The target is the B chain of heat-labile enterotoxin IIA, from Enterobacteriaceae. Its site consists of an exposed strand edge, a largely hydrophobic helix face beside it, and the adjoining loops.

Target sequence: MKLSYISKAYFLFLCVMPSLAYAGPSKSFIDACNATTGKLWSEEYLIKYSADTNTEHNGIYVVSESGGVWRIPGAQYYPDNHIVNEAYKTALIAVMTGMPVSLCATESTTPNEIWSIEIRNK

Starting minibinder, 80 residues: GIEATRRATKASILDTLNSLPDLVVEDFDVDILKEDDPDDPYYYFELSTTTRNGSGIRRSNVFTIIVSKDLLTMTLEKQQ

Folding the sequences together gives this model.
């Protein structure tokens, strides 16, 4: 009888399925990133947030569970830019809550530089 | 001093979390992790928090916060 296999598969499927609540990045985010030379990371879980205002290193640095490291540049590049401030808040919130983010960033710099960040929850 | 920095750090992070309309902060404590050492350029705090998001998912997390005494850097790192 195959019912026991179906029941176990359904239970394992439910235990694995929390990722089905993740909707992925919005279409507008994907389209905007694809219109640049940046790379899309569609689902990253940030575990570290560092704010550094030293003139040589300024920016917000984030580290993901996957080991990725990114920087949102500091005010010296975008002084008085409220959009950059919203990106900082988004990164901090993601670290604090464990919500996944989507990132559009450079691929060949050290660290990679974030151009856009989105919490998938909206 | 360390206590003034602890209060300012707590207030700043909490204000950021409260800026999200669908996030409920249920617990939020910032404690001194290491007593002030004049030879150490950093303050160390421990943040314990429980949040509930708009989907009803509750998460409890503990973080190490490291703030430079010149106040130019702040690091928040999830403890494992």
């Amino acid at each position: 009888m195959k019912l026991s296999y179906i029941s176990k598969a359904y239970f394992l499927f439910l235990c694995v399925m929390p990722s089905l609540a993740y909707a992925g990045p919005s279409k507008s985010f994907i389209d905007a990133c694809n219109a640049t030379t940046g790379k899309l990371w569609s689902e990253e879980y940030l575990i570290k947030y560092s704010a550094d205002t030293n003139t040589e290193h300024n920016g917000i640095y984030v580290v993901s569970e996957s080991g990725g490291v990114w920087r949102i540049p500091g005010a010296q590049y975008y002084p008085d830019n409220h959009i950059v401030n919203e990106a900082y808040k988004t990164a901090l919130i993601a670290v604090m809550t464990g919500m996944p983010v989507s990132l559009c960033a450079t691929e060949s710099t050290t660290p990679n530089e974030i151009w856009s960040i989105e919490i998938r929850n909206k | 001093g360390i206590e003034a920095t602890r209060r300012a750090t707590k207030a700043s992070i909490l204000d950021t979390l409260n800026s999200l309309p669908d996030l409920v902060v249920e617990d939020f404590d910032v404690d001194i992790l290491k007593e002030d050492d004049p030879d150490d350029p950093y303050y160390y705090f421990e943040l314990s928090t429980t949040t509930r998001n708009g989907s009803g998912i509750r998460r409890s997390n503990v973080f190490t916060i490291i703030v430079s005494k010149d106040l130019l850097t702040m690091t928040l790192e999830k403890q494992q």

All structures and binding outcomes here come from computational prediction, and none has been measured in an experiment.

At the start, the binder's fourth strand pairs with target residues Ile47 to Ala51. Its first helix and nearby loop and sheet residues lie against the target helix, from Lys89 to Thr97. Each candidate makes one or two replacements in the working design, meaning the best binder so far.

The first candidate, Leu76→Val in the fourth strand, gives a large predicted gain. Both residues form a backbone hydrogen bond with target Tyr49, but the shorter valine gives up leucine's contact with target Met96. Elsewhere, binder Leu72 picks up target Asn54. Beta-branched residues generally suit strands, which may help, but the contacts don't explain so large an effect. Val76 is carried forward.

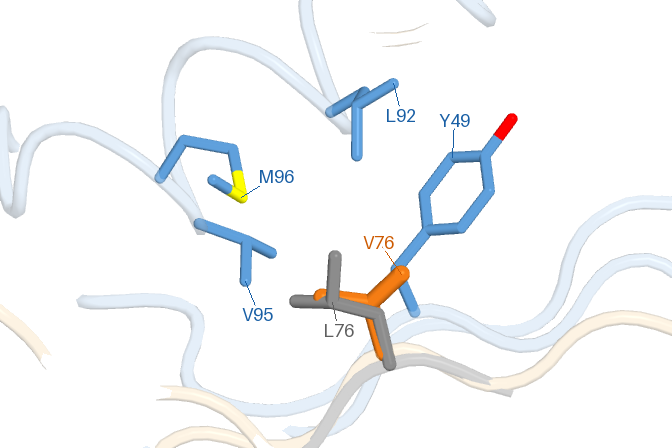
Leu76→Val, with the old side chain in gray, the new one in orange, and target Tyr49, Leu92, Val95 and Met96 in blue. Each close-up shows one of several predicted models, with close polar atoms joined by dashes; the discussion ignores those that don't recur across predictions.

Next come Leu17→Ala in the first helix and Leu20→His in the following loop, and computed binding goes down sharply. Both leucines rest on target Ile93, and Leu17 also meets target Met96. The variant can't be placed on the target with confidence, so its contacts are unknown. Shrinking one leucine and making the other polar plausibly strips hydrophobic cover from the target helix, though the two effects can't be separated.

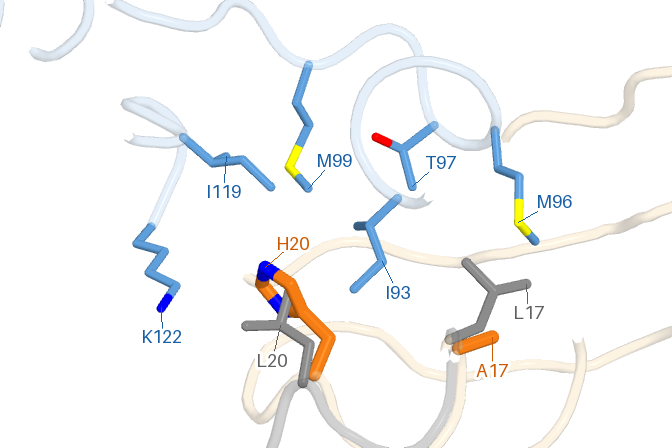
Leu17→Ala and Leu20→His near target Ile93, Met96, Thr97, Met99 and Ile119.

Leu20→Tyr on its own is predicted to be beneficial. Where leucine reaches only target Ile93, tyrosine keeps that contact and extends to target Met99 and Ile119. The larger ring seems to bridge the helix and the hydrophobic residues next to it. Tyr20 joins the working design.

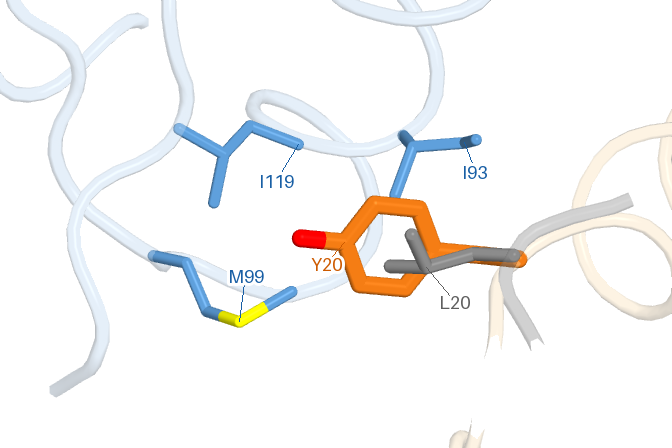
Leu20→Tyr with target Ile93, Met99 and Ile119.

Pairing Met74→Tyr with Lys78→Tyr, both in the fourth strand, produces a predicted loss. Binder position 74 keeps its packing against target Tyr49 and its backbone bond to target Ala51, and now also leans on that alanine. Position 78 holds target Ile47 through both backbone and packing, as before. Nothing in these contacts accounts for the drop or singles out either tyrosine, and neither is kept.

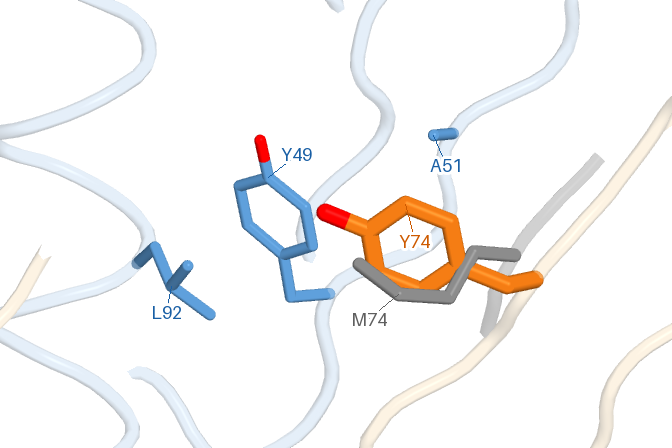
Met74→Tyr beside target Tyr49, Ala51 and Leu92.

With Ser55→Lys, in a binder loop, computed binding stays about level. The serine only grazes target Asn121, while the longer lysine settles against it. Contact between a flexible side chain and a polar loop residue probably buries too little to matter. The working design keeps Ser55.

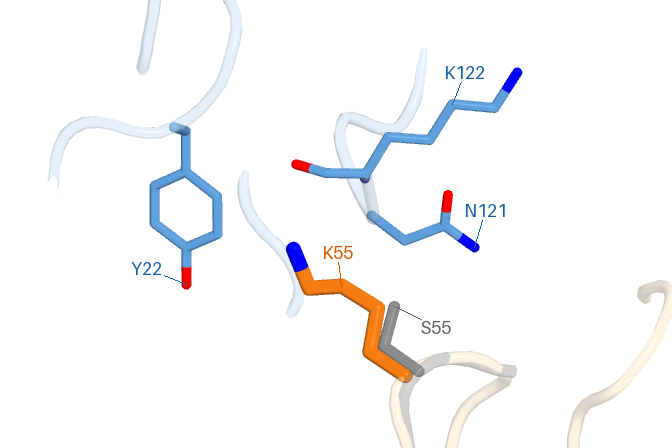
Ser55→Lys with target Tyr22, Asn121 and Lys122.

Phe63→Tyr, in the third strand, is predicted to be neutral. Either ring sits against target Val95 and Met96. The new hydroxyl hydrogen-bonds to the backbone of both, and binder Arg59 gains a contact with target Gly98. A hydroxyl has to shed water to enter an interface, so its bonds may simply repay that cost. Phe63 stays.

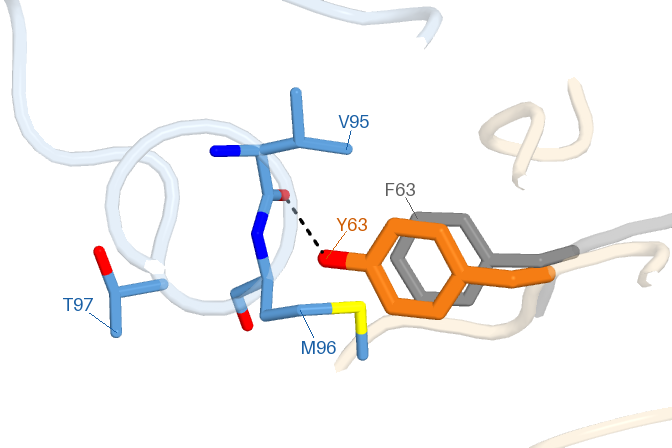
Phe63→Tyr next to target Val95, Met96 and Thr97.

Back in the fourth strand, Thr75→Ile makes little difference to predicted binding. Threonine touches target Lys48 and hydrogen-bonds to target Ser50, whereas isoleucine just packs against that serine. Both are beta-branched, which may preserve the strand, and the hydrogen bond looks dispensable. The replacement isn't adopted.

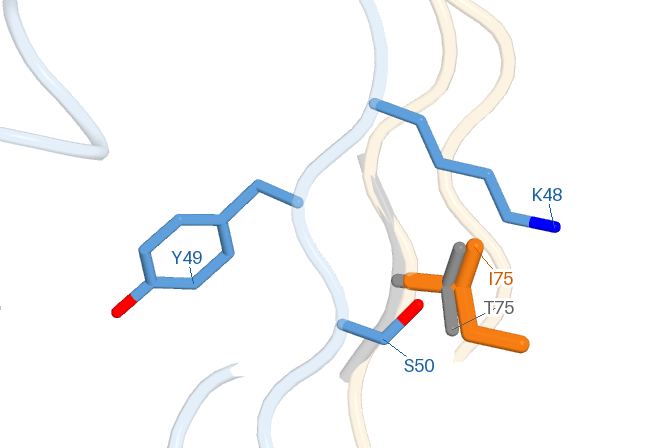
Thr75→Ile alongside target Lys48, Tyr49 and Ser50.

The candidate with Phe28→Leu, in the first strand, shows no clear predicted gain or loss. Phenylalanine only brushes target Met96, and leucine has no consistent contact with the target. Binder Ile13 also loses touch with that methionine. Position 28 appears peripheral enough to tolerate a smaller hydrophobic residue, and the working design is unchanged.

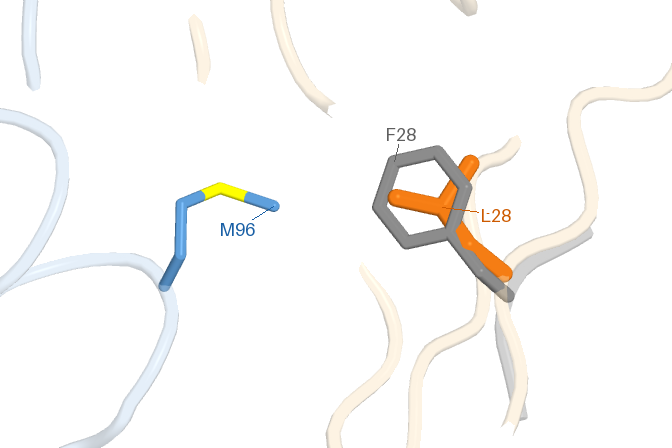
Phe28→Leu and target Met96.

Computed binding goes down when Thr16→Arg in the first helix is combined with Lys78→Val in the fourth strand. Threonine fits against target Lys89, Leu92 and Ile93, of which arginine retains only Leu92. Valine keeps the lysine's interactions with target Ile47. Elsewhere, binder Leu23 gains target Ile93, but binder Ile13 and Met74 lose their packing on target Met96 and Tyr49, respectively. A long, positive side chain near target Lys89 is a reasonable suspect, although the pair doesn't isolate it. Both replacements are dropped.

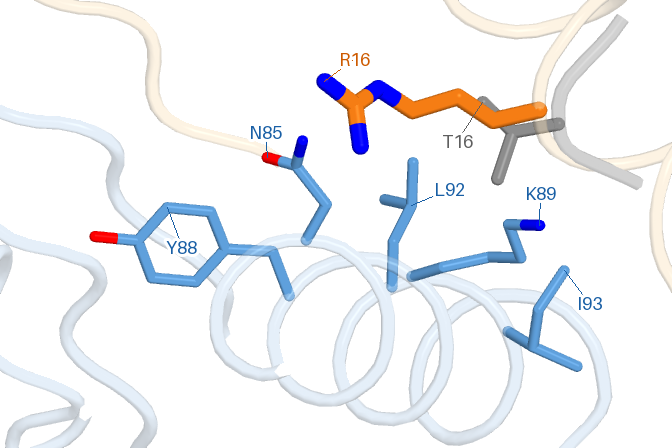
Thr16→Arg with target Asn85, Tyr88, Lys89, Leu92 and Ile93.

Phe63→Ala brings a large predicted loss. The ring's packing on target Val95 and Met96 disappears, as alanine is too short to reach them reliably. The surroundings shift too: binder Thr16 lets go of target Leu92, binder Leu17 loses target Ile93, and binder Leu23 moves from target Thr97 to Met99. Binder Thr49 gains a hydrogen bond to the target Met96 backbone and binder Arg59 meets target Met99, but these don't compensate. The ring likely both fills space and helps seat the neighbouring binder helix, and it remains in the working design.

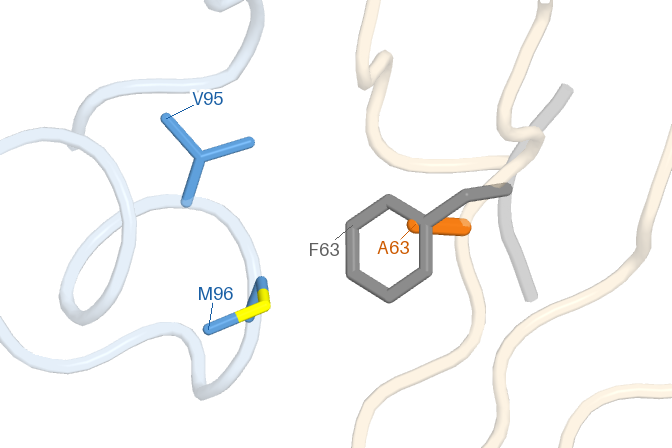
Phe63→Ala opposite target Val95 and Met96.

For Ser19→Lys, at the end of the first helix, the prediction is essentially unchanged. Serine makes only glancing contact with target Ile93, and lysine finds no lasting partner, presumably because it points into solvent. Binder Arg59 gains target Gly98 with no evident benefit. Ser19 is retained.

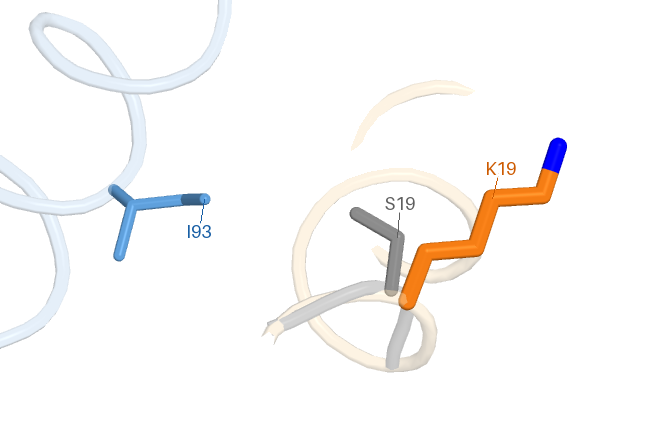
Ser19→Lys near target Ile93.

Phe63→Ala together with Leu72→Lys, in the loop before the fourth strand, is predicted to be strongly deleterious. Position 72 hydrogen-bonds to target Thr53 through its backbone with either side chain. Ala63 again leaves target Val95 and Met96 without the ring, and binder Thr16, Leu17 and Leu23 lose the same contacts as before. New interactions from binder Thr49, Arg59 and Asn61 don't rescue it. Since the alanine alone causes a large predicted loss, it is probably the main cause here. Neither replacement is kept.

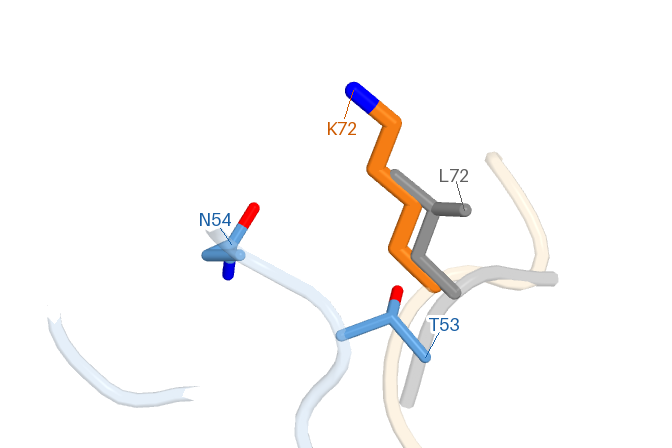
Leu72→Lys by target Thr53 and Asn54, with the old binder laid onto the new pose.

Val76→Leu, which reverses the first replacement, comes out neutral in the prediction. The backbone bond to target Tyr49 persists, and leucine regains its contact with target Met96. Valine's earlier advantage therefore doesn't hold in every background. The binder now has Tyr20, whose extra packing may make position 76 less decisive, though the contacts don't establish that. Val76 stays.

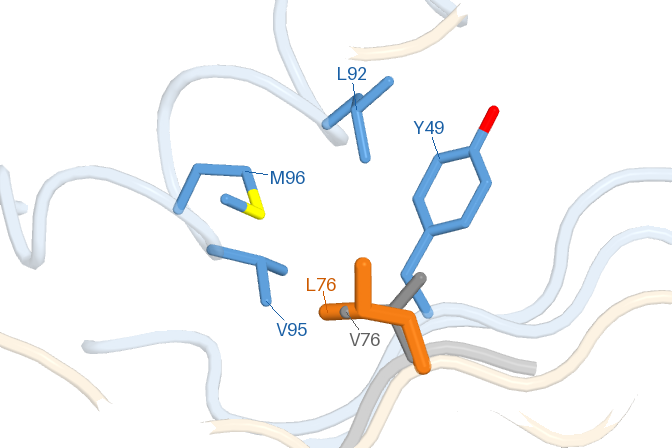
Val76→Leu with target Tyr49, Leu92, Val95 and Met96.

With Ile13→Leu in the first helix and Phe63→His in the third strand, computed binding goes up. Leu13 keeps isoleucine's contact with target Met96 and adds target Leu92. His63 preserves ring packing on target Val95 and Met96 and hydrogen-bonds to the Val95 backbone. Nearby, binder Thr49 bonds to the target Met96 backbone and binder Arg59 lies against target Gly98 and Met99, while binder Leu23 and Thr51 release target Thr97.

Broader helix packing and a compact polar ring could both contribute. Neither is tested alone, and tyrosine at position 63 added hydrogen bonds without a predicted gain, so the credit belongs to the pair. Both enter the working design.

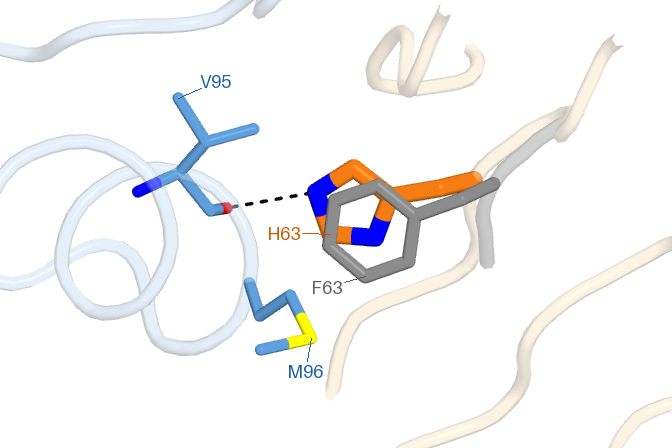
Phe63→His beside target Val95 and Met96.

Leu17→Tyr, in the first helix, sends computed binding steeply down. Tyrosine retains leucine's contacts with target Ile93 and Met96 and even adds target Thr97. However, binder Tyr20 loses target Met99, which binder Leu23 now touches. The bond from binder Thr49 to target Met96 also goes, as does the contact of binder Arg59 with target Gly98. The ring may be too bulky for this spot and displace its neighbours. Leu17 is kept.

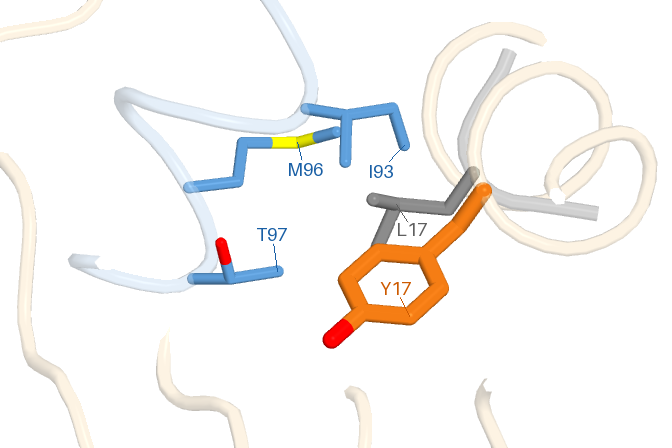
Leu17→Tyr with target Ile93, Met96 and Thr97.

Combining Thr49→Met in the second strand with Lys78→Tyr in the fourth is predicted to be deleterious. Methionine packs against target Met96 but lacks threonine's hydrogen bond to its backbone, while Tyr78 engages target Ile47 as lysine does. Binder Val76 gains target Leu92, but binder Arg59 leaves target Gly98 and Met99, and the salt bridge from binder Glu77 to target Lys48 breaks. The lost polar interactions could explain the result, though either replacement may be responsible. Both are set aside.

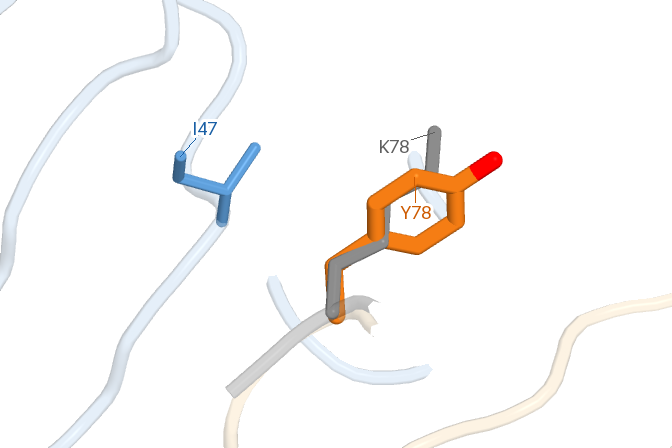
Lys78→Tyr next to target Ile47.

The best design overall carries Ile13→Leu, Leu20→Tyr, Phe63→His and Leu76→Val. It shows a large predicted gain over the start, and its interface is modelled with confidence.

Final sequence: GIEATRRATKASLLDTLNSYPDLVVEDFDVDILKEDDPDDPYYYFELSTTTRNGSGIRRSNVHTIIVSKDLLTMTVEKQQ

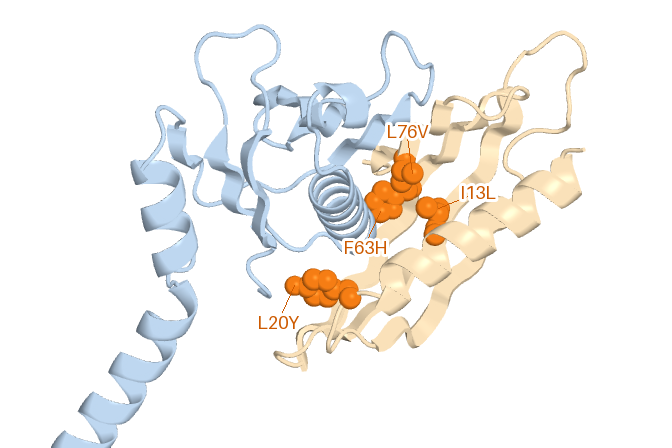
The whole final complex, with the target in pale blue, the binder in pale orange and the side chains that differ from the start as orange spheres.

For this target, the predictions favor a binder that pairs with the exposed strand and closely covers the helix around target Leu92, Ile93, Val95 and Met96. The pairing runs through the backbones of binder positions 72, 74, 76 and 78. Threonine or isoleucine serves at 75, and valine is the safer choice at 76, although leucine does about as well once Tyr20 is present.

Over the target helix, the favored binder has leucine at 13 and 17, a compact threonine at 16, and a tyrosine at 20 that reaches target Met99 and Ile119. Position 63 does best with a ring: phenylalanine and tyrosine are comparable, and histidine accompanied by Leu13 is the best combination tried. The replacements at peripheral binder positions 19, 28 and 55 change little.

The predictions argue most strongly against alanine at 63, tyrosine at 17, and Ala17 combined with His20. They also disfavor Tyr74 with Tyr78, Arg16 with Val78, and Met49 with Tyr78. All three of those pairs remove binder Lys78, so it is prudent to keep that lysine along with Thr16, Thr49 and Met74.